Designing a minibinder for a Pseudomonas syringae phage tail assembly chaperone

How can a helical binder cover a greasy patch while satisfying the polar groups around it? This site, on a phage tail assembly chaperone from the Pseudomonas syringae group, sets aromatic and aliphatic side chains beside charged residues and exposed backbone.

Target sequence: MKTQKGHWYAHIQTARVVWIFTQADLPEFNENDIEVIDVTSLAPRPQVGWVVIDGVLEPPPDQSVVELAAVERVWRDGQLTATQWLTGRHRDEIDLGDVLTLTADQYVELLTFRKALRDWPQGAQFPYATHRPSPPDWMAAQAL

Starting binder sequence: QELFLNEKNLVEALKGLWGKIDNLEEFQRLFEEAMAFARKRGLTKERRALAEIYIEYLKERRKR

Predicted starting complex, target first:
């Protein structure tokens, strides 16, 4: 493939931009040897480090977003661990025929909260802590 | 692996690491470092030579 004057090209390797070049840098290349995207018309113009997600070039996550994501995964795992005993108690009470501590509605709210916790990292508002799943109001009344 | 770069050794430094680096991501990082050095200094011939070395490394790696 011959490159064109006035065009900008991105060499893609491992789903990310490894260098940006022009005709002056590389007058031609073999399309079987390297993956190349013409980025001339893209705004903003892609840069080295950009990633291919679902066929679209996007900026990489910055370092602070990566650090926030790590914090949010630890928080989420802690919430799942801290609420595990509530599901265990409810199931034991059912199996034994005991009086249930949680109502059926409260148990559904518990499971809904735990599902929202599991799904938190896939949410569009992750990893911003102001958008964390909220526990049911009754949960603050549960003690060790 | 570190690169100690100057305008005279840039291409040979990357080429010399070819047989020593089996990790694609490590060689890719070294290529990116060398390319950024060459871009900053306007070294067009060296950018072409670096690109050719990297493309050949990718081709040889695919044969594995």
């Amino acid at each position: 493939m011959k490159t064109q004057k006035g065009h900008w090209y991105a060499h893609i390797q491992t789903a990310r931009v490894v260098w940006i070049f022009t005709q002056a840098d590389l007058p031609e290349f073999n399309e079987n040897d390297i993956e190349v995207i013409d980025v001339t018309s893209l705004a903003p113009r892609p840069q080295v480090g950009w990633v291919v997600i679902d066929g679209v070039l996007e900026p990489p996550p910055d370092q602070s977003v990566v650090e926030l994501a790590a914090v949010e995964r630890v928080w989420r795992d802690g919430q799942l661990t801290a609420t595990q005993w509530l599901t265990g108690r409810h199931r034991d009470e059912i199996d034994l025929g005991d009086v249930l501590t949680l109502t059926a509605d409260q148990y559904v709210e518990l499971l809904t909260f735990r599902k929202a916790l599991r799904d938190w990292p896939q949410g569009a508002q992750f990893p911003y802590a102001t958008h964390r799943p909220s526990p049911p109001d009754w949960m603050a009344a549960q003690a060790l | 692996q570190e690169l100690f770069l100057n305008e005279k050794n840039l291409v040979e430094a990357l080429k010399g690491l070819w047989g020593k680096i089996d990790n694609l991501e490590e060689f890719q990082r070294l290529f990116e470092e060398a390319m950024a050095f060459a871009r900053k200094r306007g070294l067009t011939k060296e950018r072409r030579a670096l690109a050719e070395i990297y493309i050949e490394y990718l081709k040889e790696r695919r044969k594995r």

All structures and binding outcomes here come from computation, not measurement. The binder's second and third helices face the target's strand residues V18 and W19, its helical D25, and its loop residues P27, D33 and I34. Each design mutates the template, meaning the best binder so far. Residues belong to the binder unless assigned to the target.

Q: What does R48S+K59E, in helix 3, do to the starting binder?

A: Predicted affinity falls sharply, and no reliable pose emerges. In the template, R48 lies against target D25 and P27, while K59 forms a salt bridge with target D33. Glutamate probably repels that aspartate, though the two effects cannot be separated.

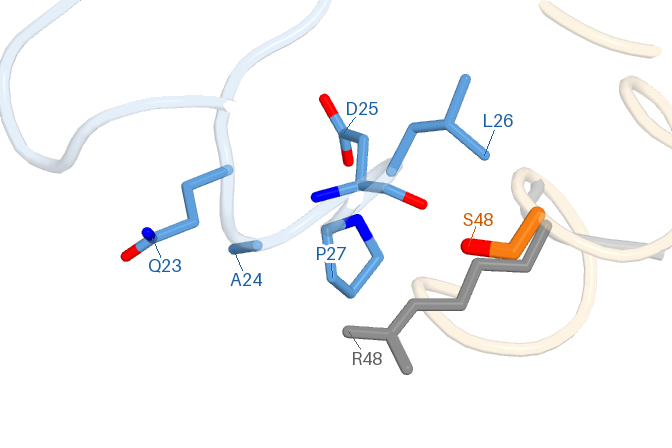
R48S overlaid on the template's pose near target D25 and P27, with the old side chain gray, the new one orange and target residues blue. Here and below, any dashes link polar atoms that lie close in one sampled model; the text follows the consensus of the predictions, so the two can differ.

Q: How does I55N, also in helix 3, fare alone?

A: It underperforms badly in silico, with no dependable placement. I55 rests against target D33 and I34. Asparagine is similar in size but polar, so this spot seems to need a nonpolar surface.

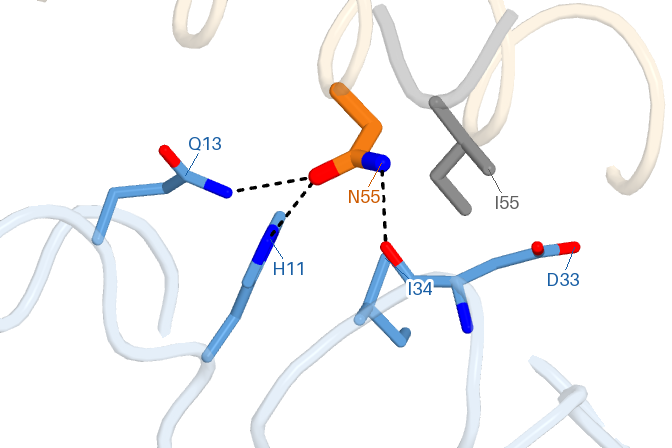
I55N with target H11, Q13, D33 and I34.

Q: What follows from R47I+I55V on the same helix?

A: Predicted binding is reduced, and the pose is uncertain. R47 hydrogen-bonds to the backbone of target I20 and pairs with target D25, and an isoleucine side chain can do neither. Valine also shortens position 55, so either mutation could contribute.

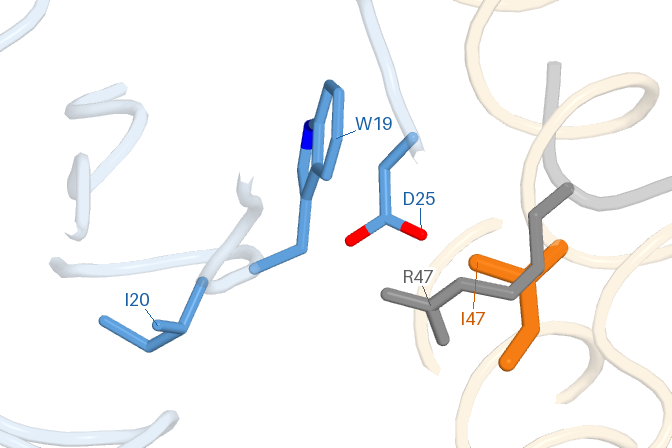
R47I beside target W19, I20 and D25.

Q: What happens with F31R+R62K, one mutation in each contacting helix?

A: Predicted binding is essentially unchanged, so the template stays. F31 touches target W19, and R62 bonds to the backbone of target D33. The variant sits differently, with R31 forming a salt bridge to target D92 and K62 grazing target L144. The tie therefore says little about what the original site tolerates.

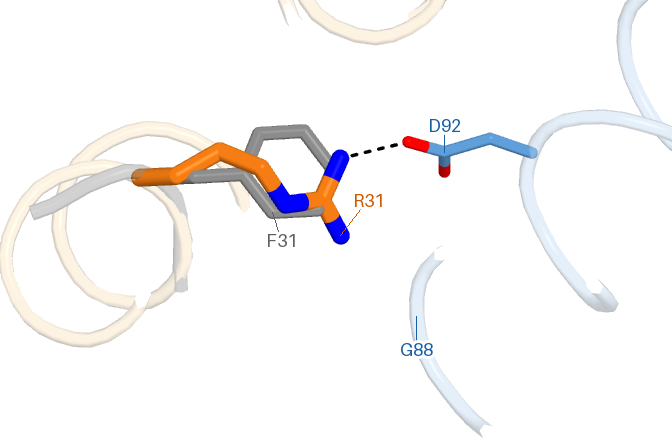
F31R near target G88 and D92, with the old binder overlaid on the new pose.

Q: How does E32A+A51L, spanning helices 2 and 3, compare?

A: Predicted affinity falls steeply, without a trustworthy pose. Alanine cannot keep E32's salt bridge to target R16, and leucine may be too bulky where A51 meets target W19. Neither cause is isolated.

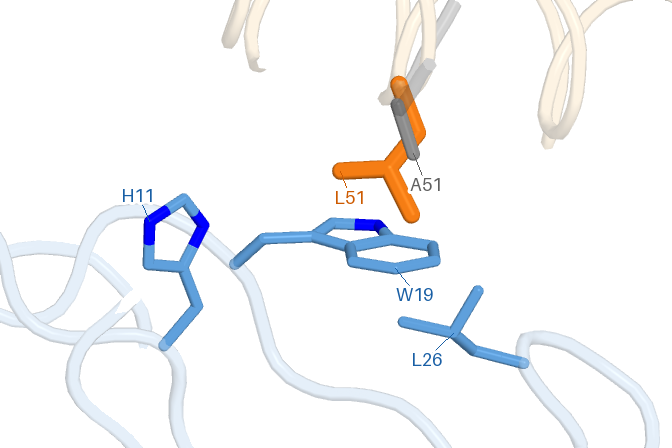
A51L among target H11, W19 and L26.

Q: And E32T+L58K?

A: This design underperforms by a wide margin in silico and finds no settled position. Threonine lacks the charge that pairs E32 with target R16, while lysine adds one where L58, in helix 3, leans on target Q13. Either could be responsible.

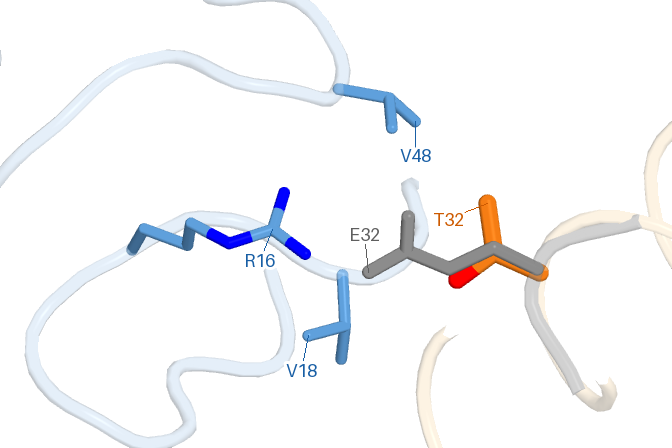
E32T overlaid on the template's pose near target R16, V18 and V48.

Q: What does E32L do by itself?

A: Predicted affinity rises, and this becomes the template. Position 32 trades its salt bridge with target R16 for packing against target W19. Covering the indole plausibly repays more than an exposed ion pair does. Elsewhere, Q28 and Y54 gain hydrogen bonds to target Q13 and H11 respectively, while R47 loses its bond to the backbone of target I20.

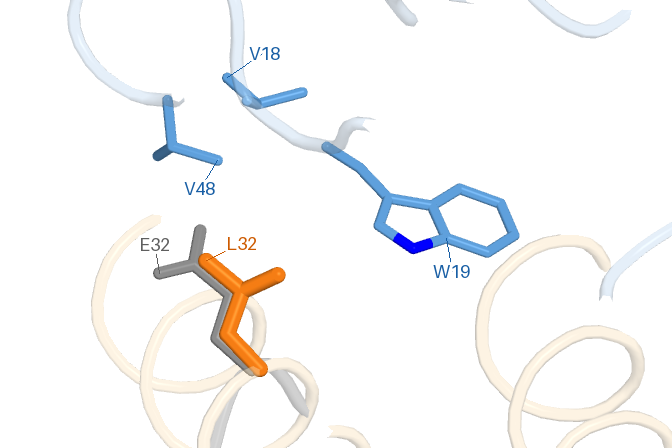
E32L near target V18, W19 and V48, with the old binder overlaid on the new pose.

Q: With L32 in place, what is the effect of A51S+R61W in helix 3?

A: Predicted binding is improved, and both mutations carry forward. S51 keeps alanine's contact with target W19 and adds a hydrogen bond to the backbone of target D25. Position 61 has no lasting target contact before or after, so the small hydroxyl is the likelier explanation, though it is not tested alone.

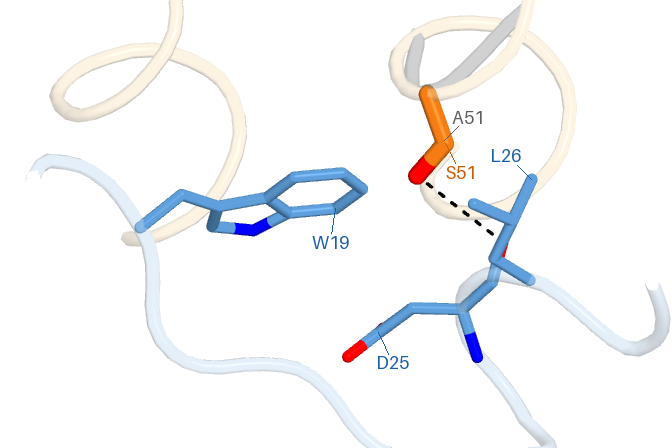
A51S with target W19, D25 and L26.

Q: How does Y54F+R62E, along the same helix, perform?

A: It outperforms the template in silico and replaces it. Y54 hydrogen-bonds to target H11 and touches target W19, whereas F54, lacking the hydroxyl, lies against target V18 and W19. Position 62 exchanges contact with target D33 for a hydrogen bond to target Q13. In helix 2, Q28 and R39 gain bonds to the backbone of target V18 and I20 respectively, suggesting a better fit along the strand.

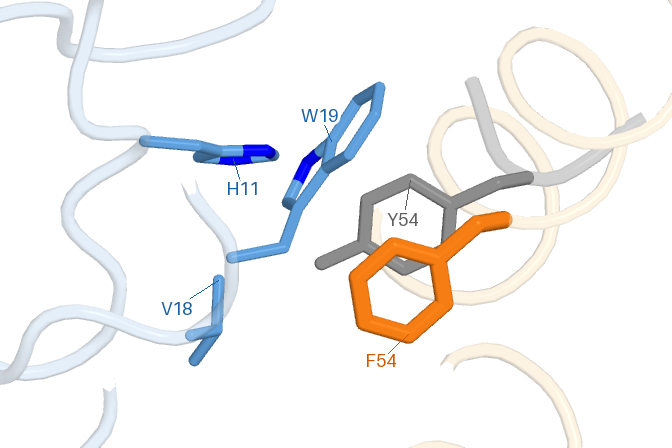
Y54F beside target H11, V18 and W19.

Q: What does S51N+L58T do to this template?

A: Predicted binding is greatly reduced, and no convincing pose remains. Asparagine may be too large for S51's niche between target W19 and the backbone of target D25. Threonine may also fall short of target Q13, which L58 reaches.

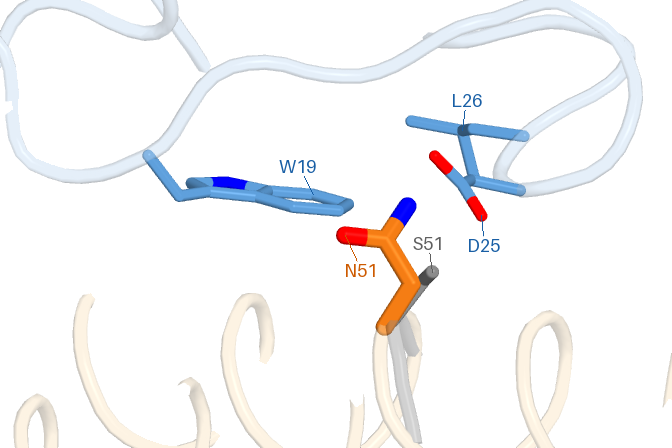
S51N overlaid on the template's pose near target W19, D25 and L26.

Q: What results from F54Y+K63S?

A: Predicted affinity falls. Tyrosine regains its hydrogen bond to target H11 but leaves target V18, and Q28 and R39 lose their bonds to the target backbone. Position 63, near the binder's end, makes no consistent target contact in either form, which points tentatively to position 54.

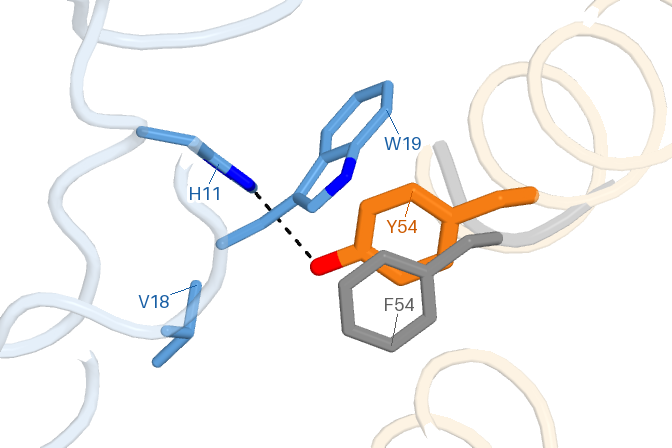
F54Y with target H11, V18 and W19.

Q: How does F31L+S51H fare?

A: It underperforms severely in silico, and its placement is unresolved. F31 and S51 both touch target W19. Leucine removes an aromatic partner, while histidine puts a ring where a small side chain fits, so either could spoil the packing.

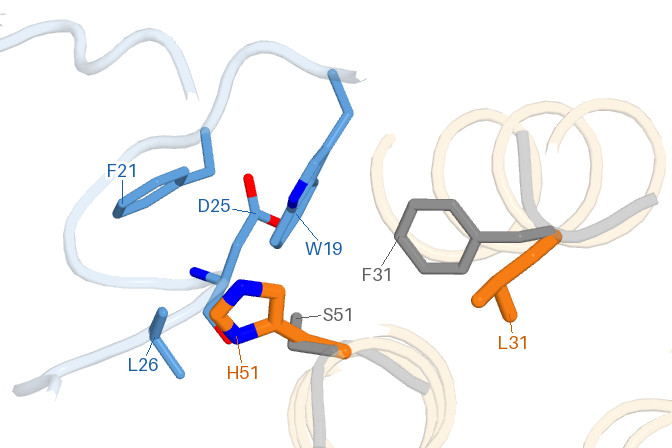
F31L+S51H overlaid on the template's pose near target W19, F21, D25 and L26.

Q: What about F54Y alone?

A: Predicted binding is reduced, which isolates a preference for phenylalanine in this template. The ring again gives up target V18 for target H11, and Q28 switches its hydrogen bond from the backbone of target V18 to target Q13. An added hydrogen bond can apparently cost more in surrounding fit than it supplies.

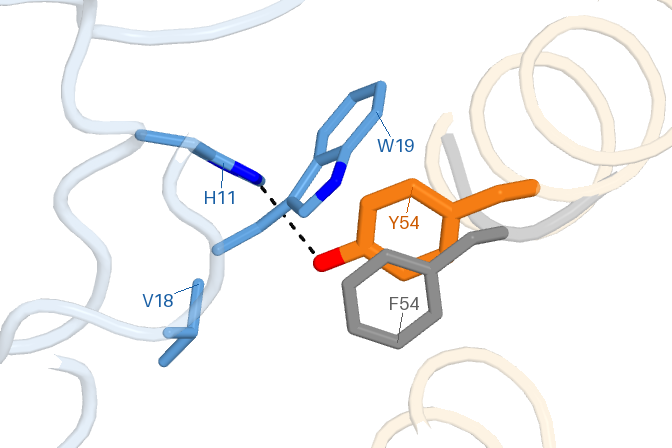
The single mutation F54Y beside target H11, V18 and W19.

Q: What is the outcome of R39Q+R47M?

A: Predicted affinity falls a long way, with no credible pose. Both arginines form salt bridges with target D25, and R39 also bonds to the backbone of target I20. Neutral replacements remove that charge pairing, which probably helps position both helices.

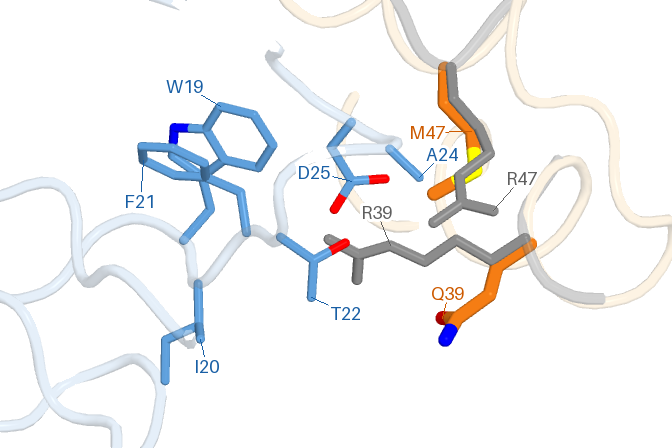
R39Q+R47M overlaid on the template's pose near target W19, I20 and D25.

Q: How does R39V+I55V compare with the template?

A: It underperforms heavily in silico. V39 has no stable contact to replace arginine's links to target I20 and D25. Where I55 nestles against target L26 and I34, V55 only brushes them and target W19. Lost charge and looser packing may both matter.

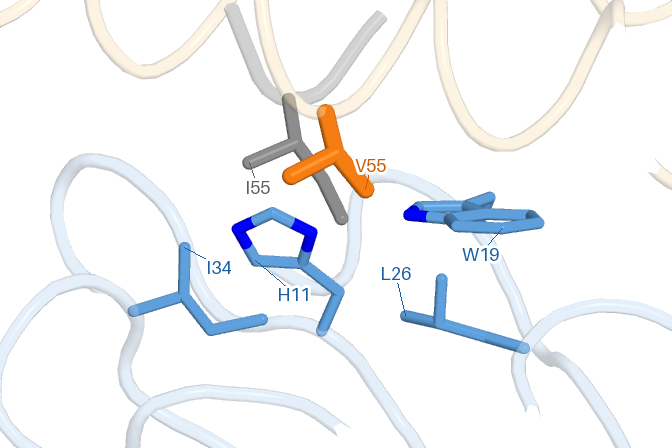
I55V among target H11, W19, L26 and I34.

Q: What happens with L32E?

A: Predicted binding is strongly reduced. Leucine's packing against target W19 disappears, and glutamate merely skims target V18 and V48 without recovering the salt bridge to target R16. F54 also loses target V18, and E62 its bond to target Q13. A carboxylate seems poorly suited to these nonpolar surroundings.

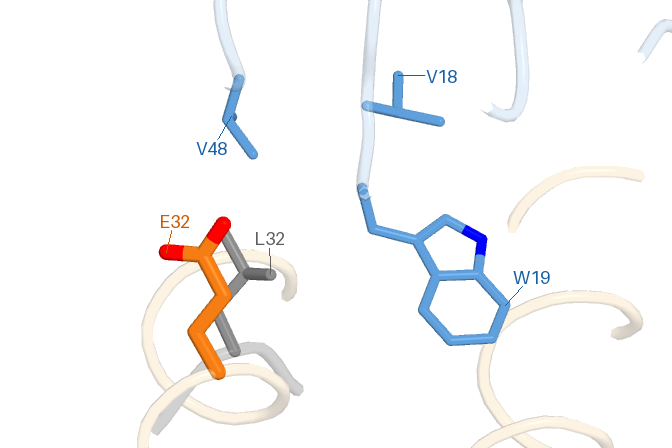
L32E with target V18, W19 and V48.

Q: What does R48A do?

A: Predicted affinity falls. R48 lies against target P27, whereas alanine makes only glancing contact with target D25. This arginine forms no salt bridge, so its value may lie in the reach of its long side chain.

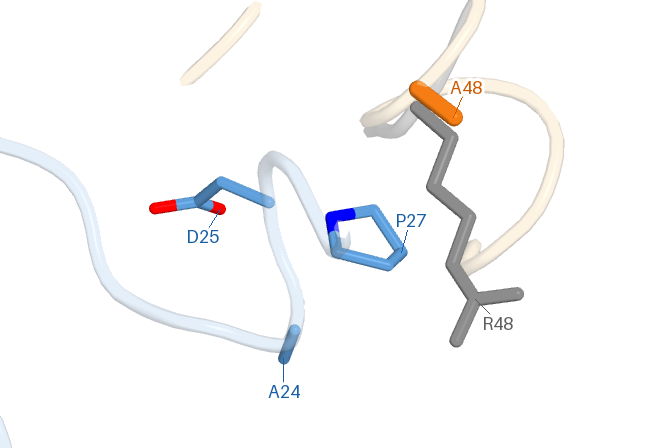
R48A near target A24, D25 and P27.

The best design is E32L+A51S+Y54F+R61W+R62E. It far outperforms the starting binder in silico, and its interface is predicted with confidence.

Final binder sequence: QELFLNEKNLVEALKGLWGKIDNLEEFQRLFLEAMAFARKRGLTKERRALSEIFIEYLKEWEKR

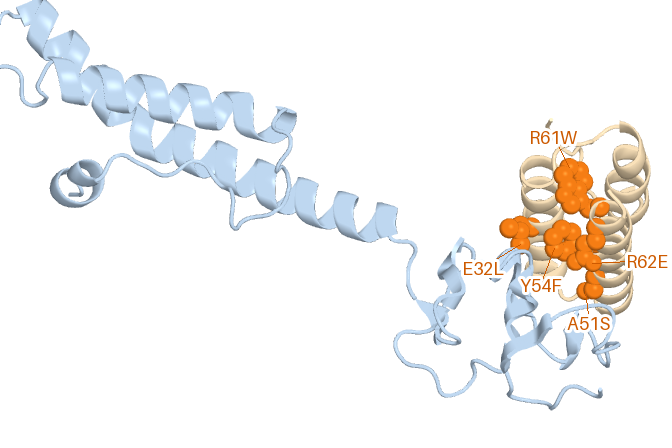
The final complex, with the target pale blue, the binder pale orange and side chains that differ from the start as orange spheres.

The predictions favor a nonpolar cover for target W19, built from F31, L32 and F54, with F54 also reaching target V18 and I55 filling the space by target L26 and I34. Position 51 appears to need a small residue, and serine there can also bond to the target backbone.

Around that core, they favor positive charges facing the target's aspartates: R39 and R47 at target D25, and K59 at target D33. R48 supplies a long side chain at target P27, Q28 bonds to the backbone of target V18, and L58 and E62 meet target Q13. W61 has no evident interface role.

Single mutations argue against glutamate at 32, alanine at 48, tyrosine at 54 and asparagine at 55. Less certainly, because the evidence comes from paired mutations, the predictions also disfavor larger residues at 51 and loss of the positive charges at 39, 47 and 59.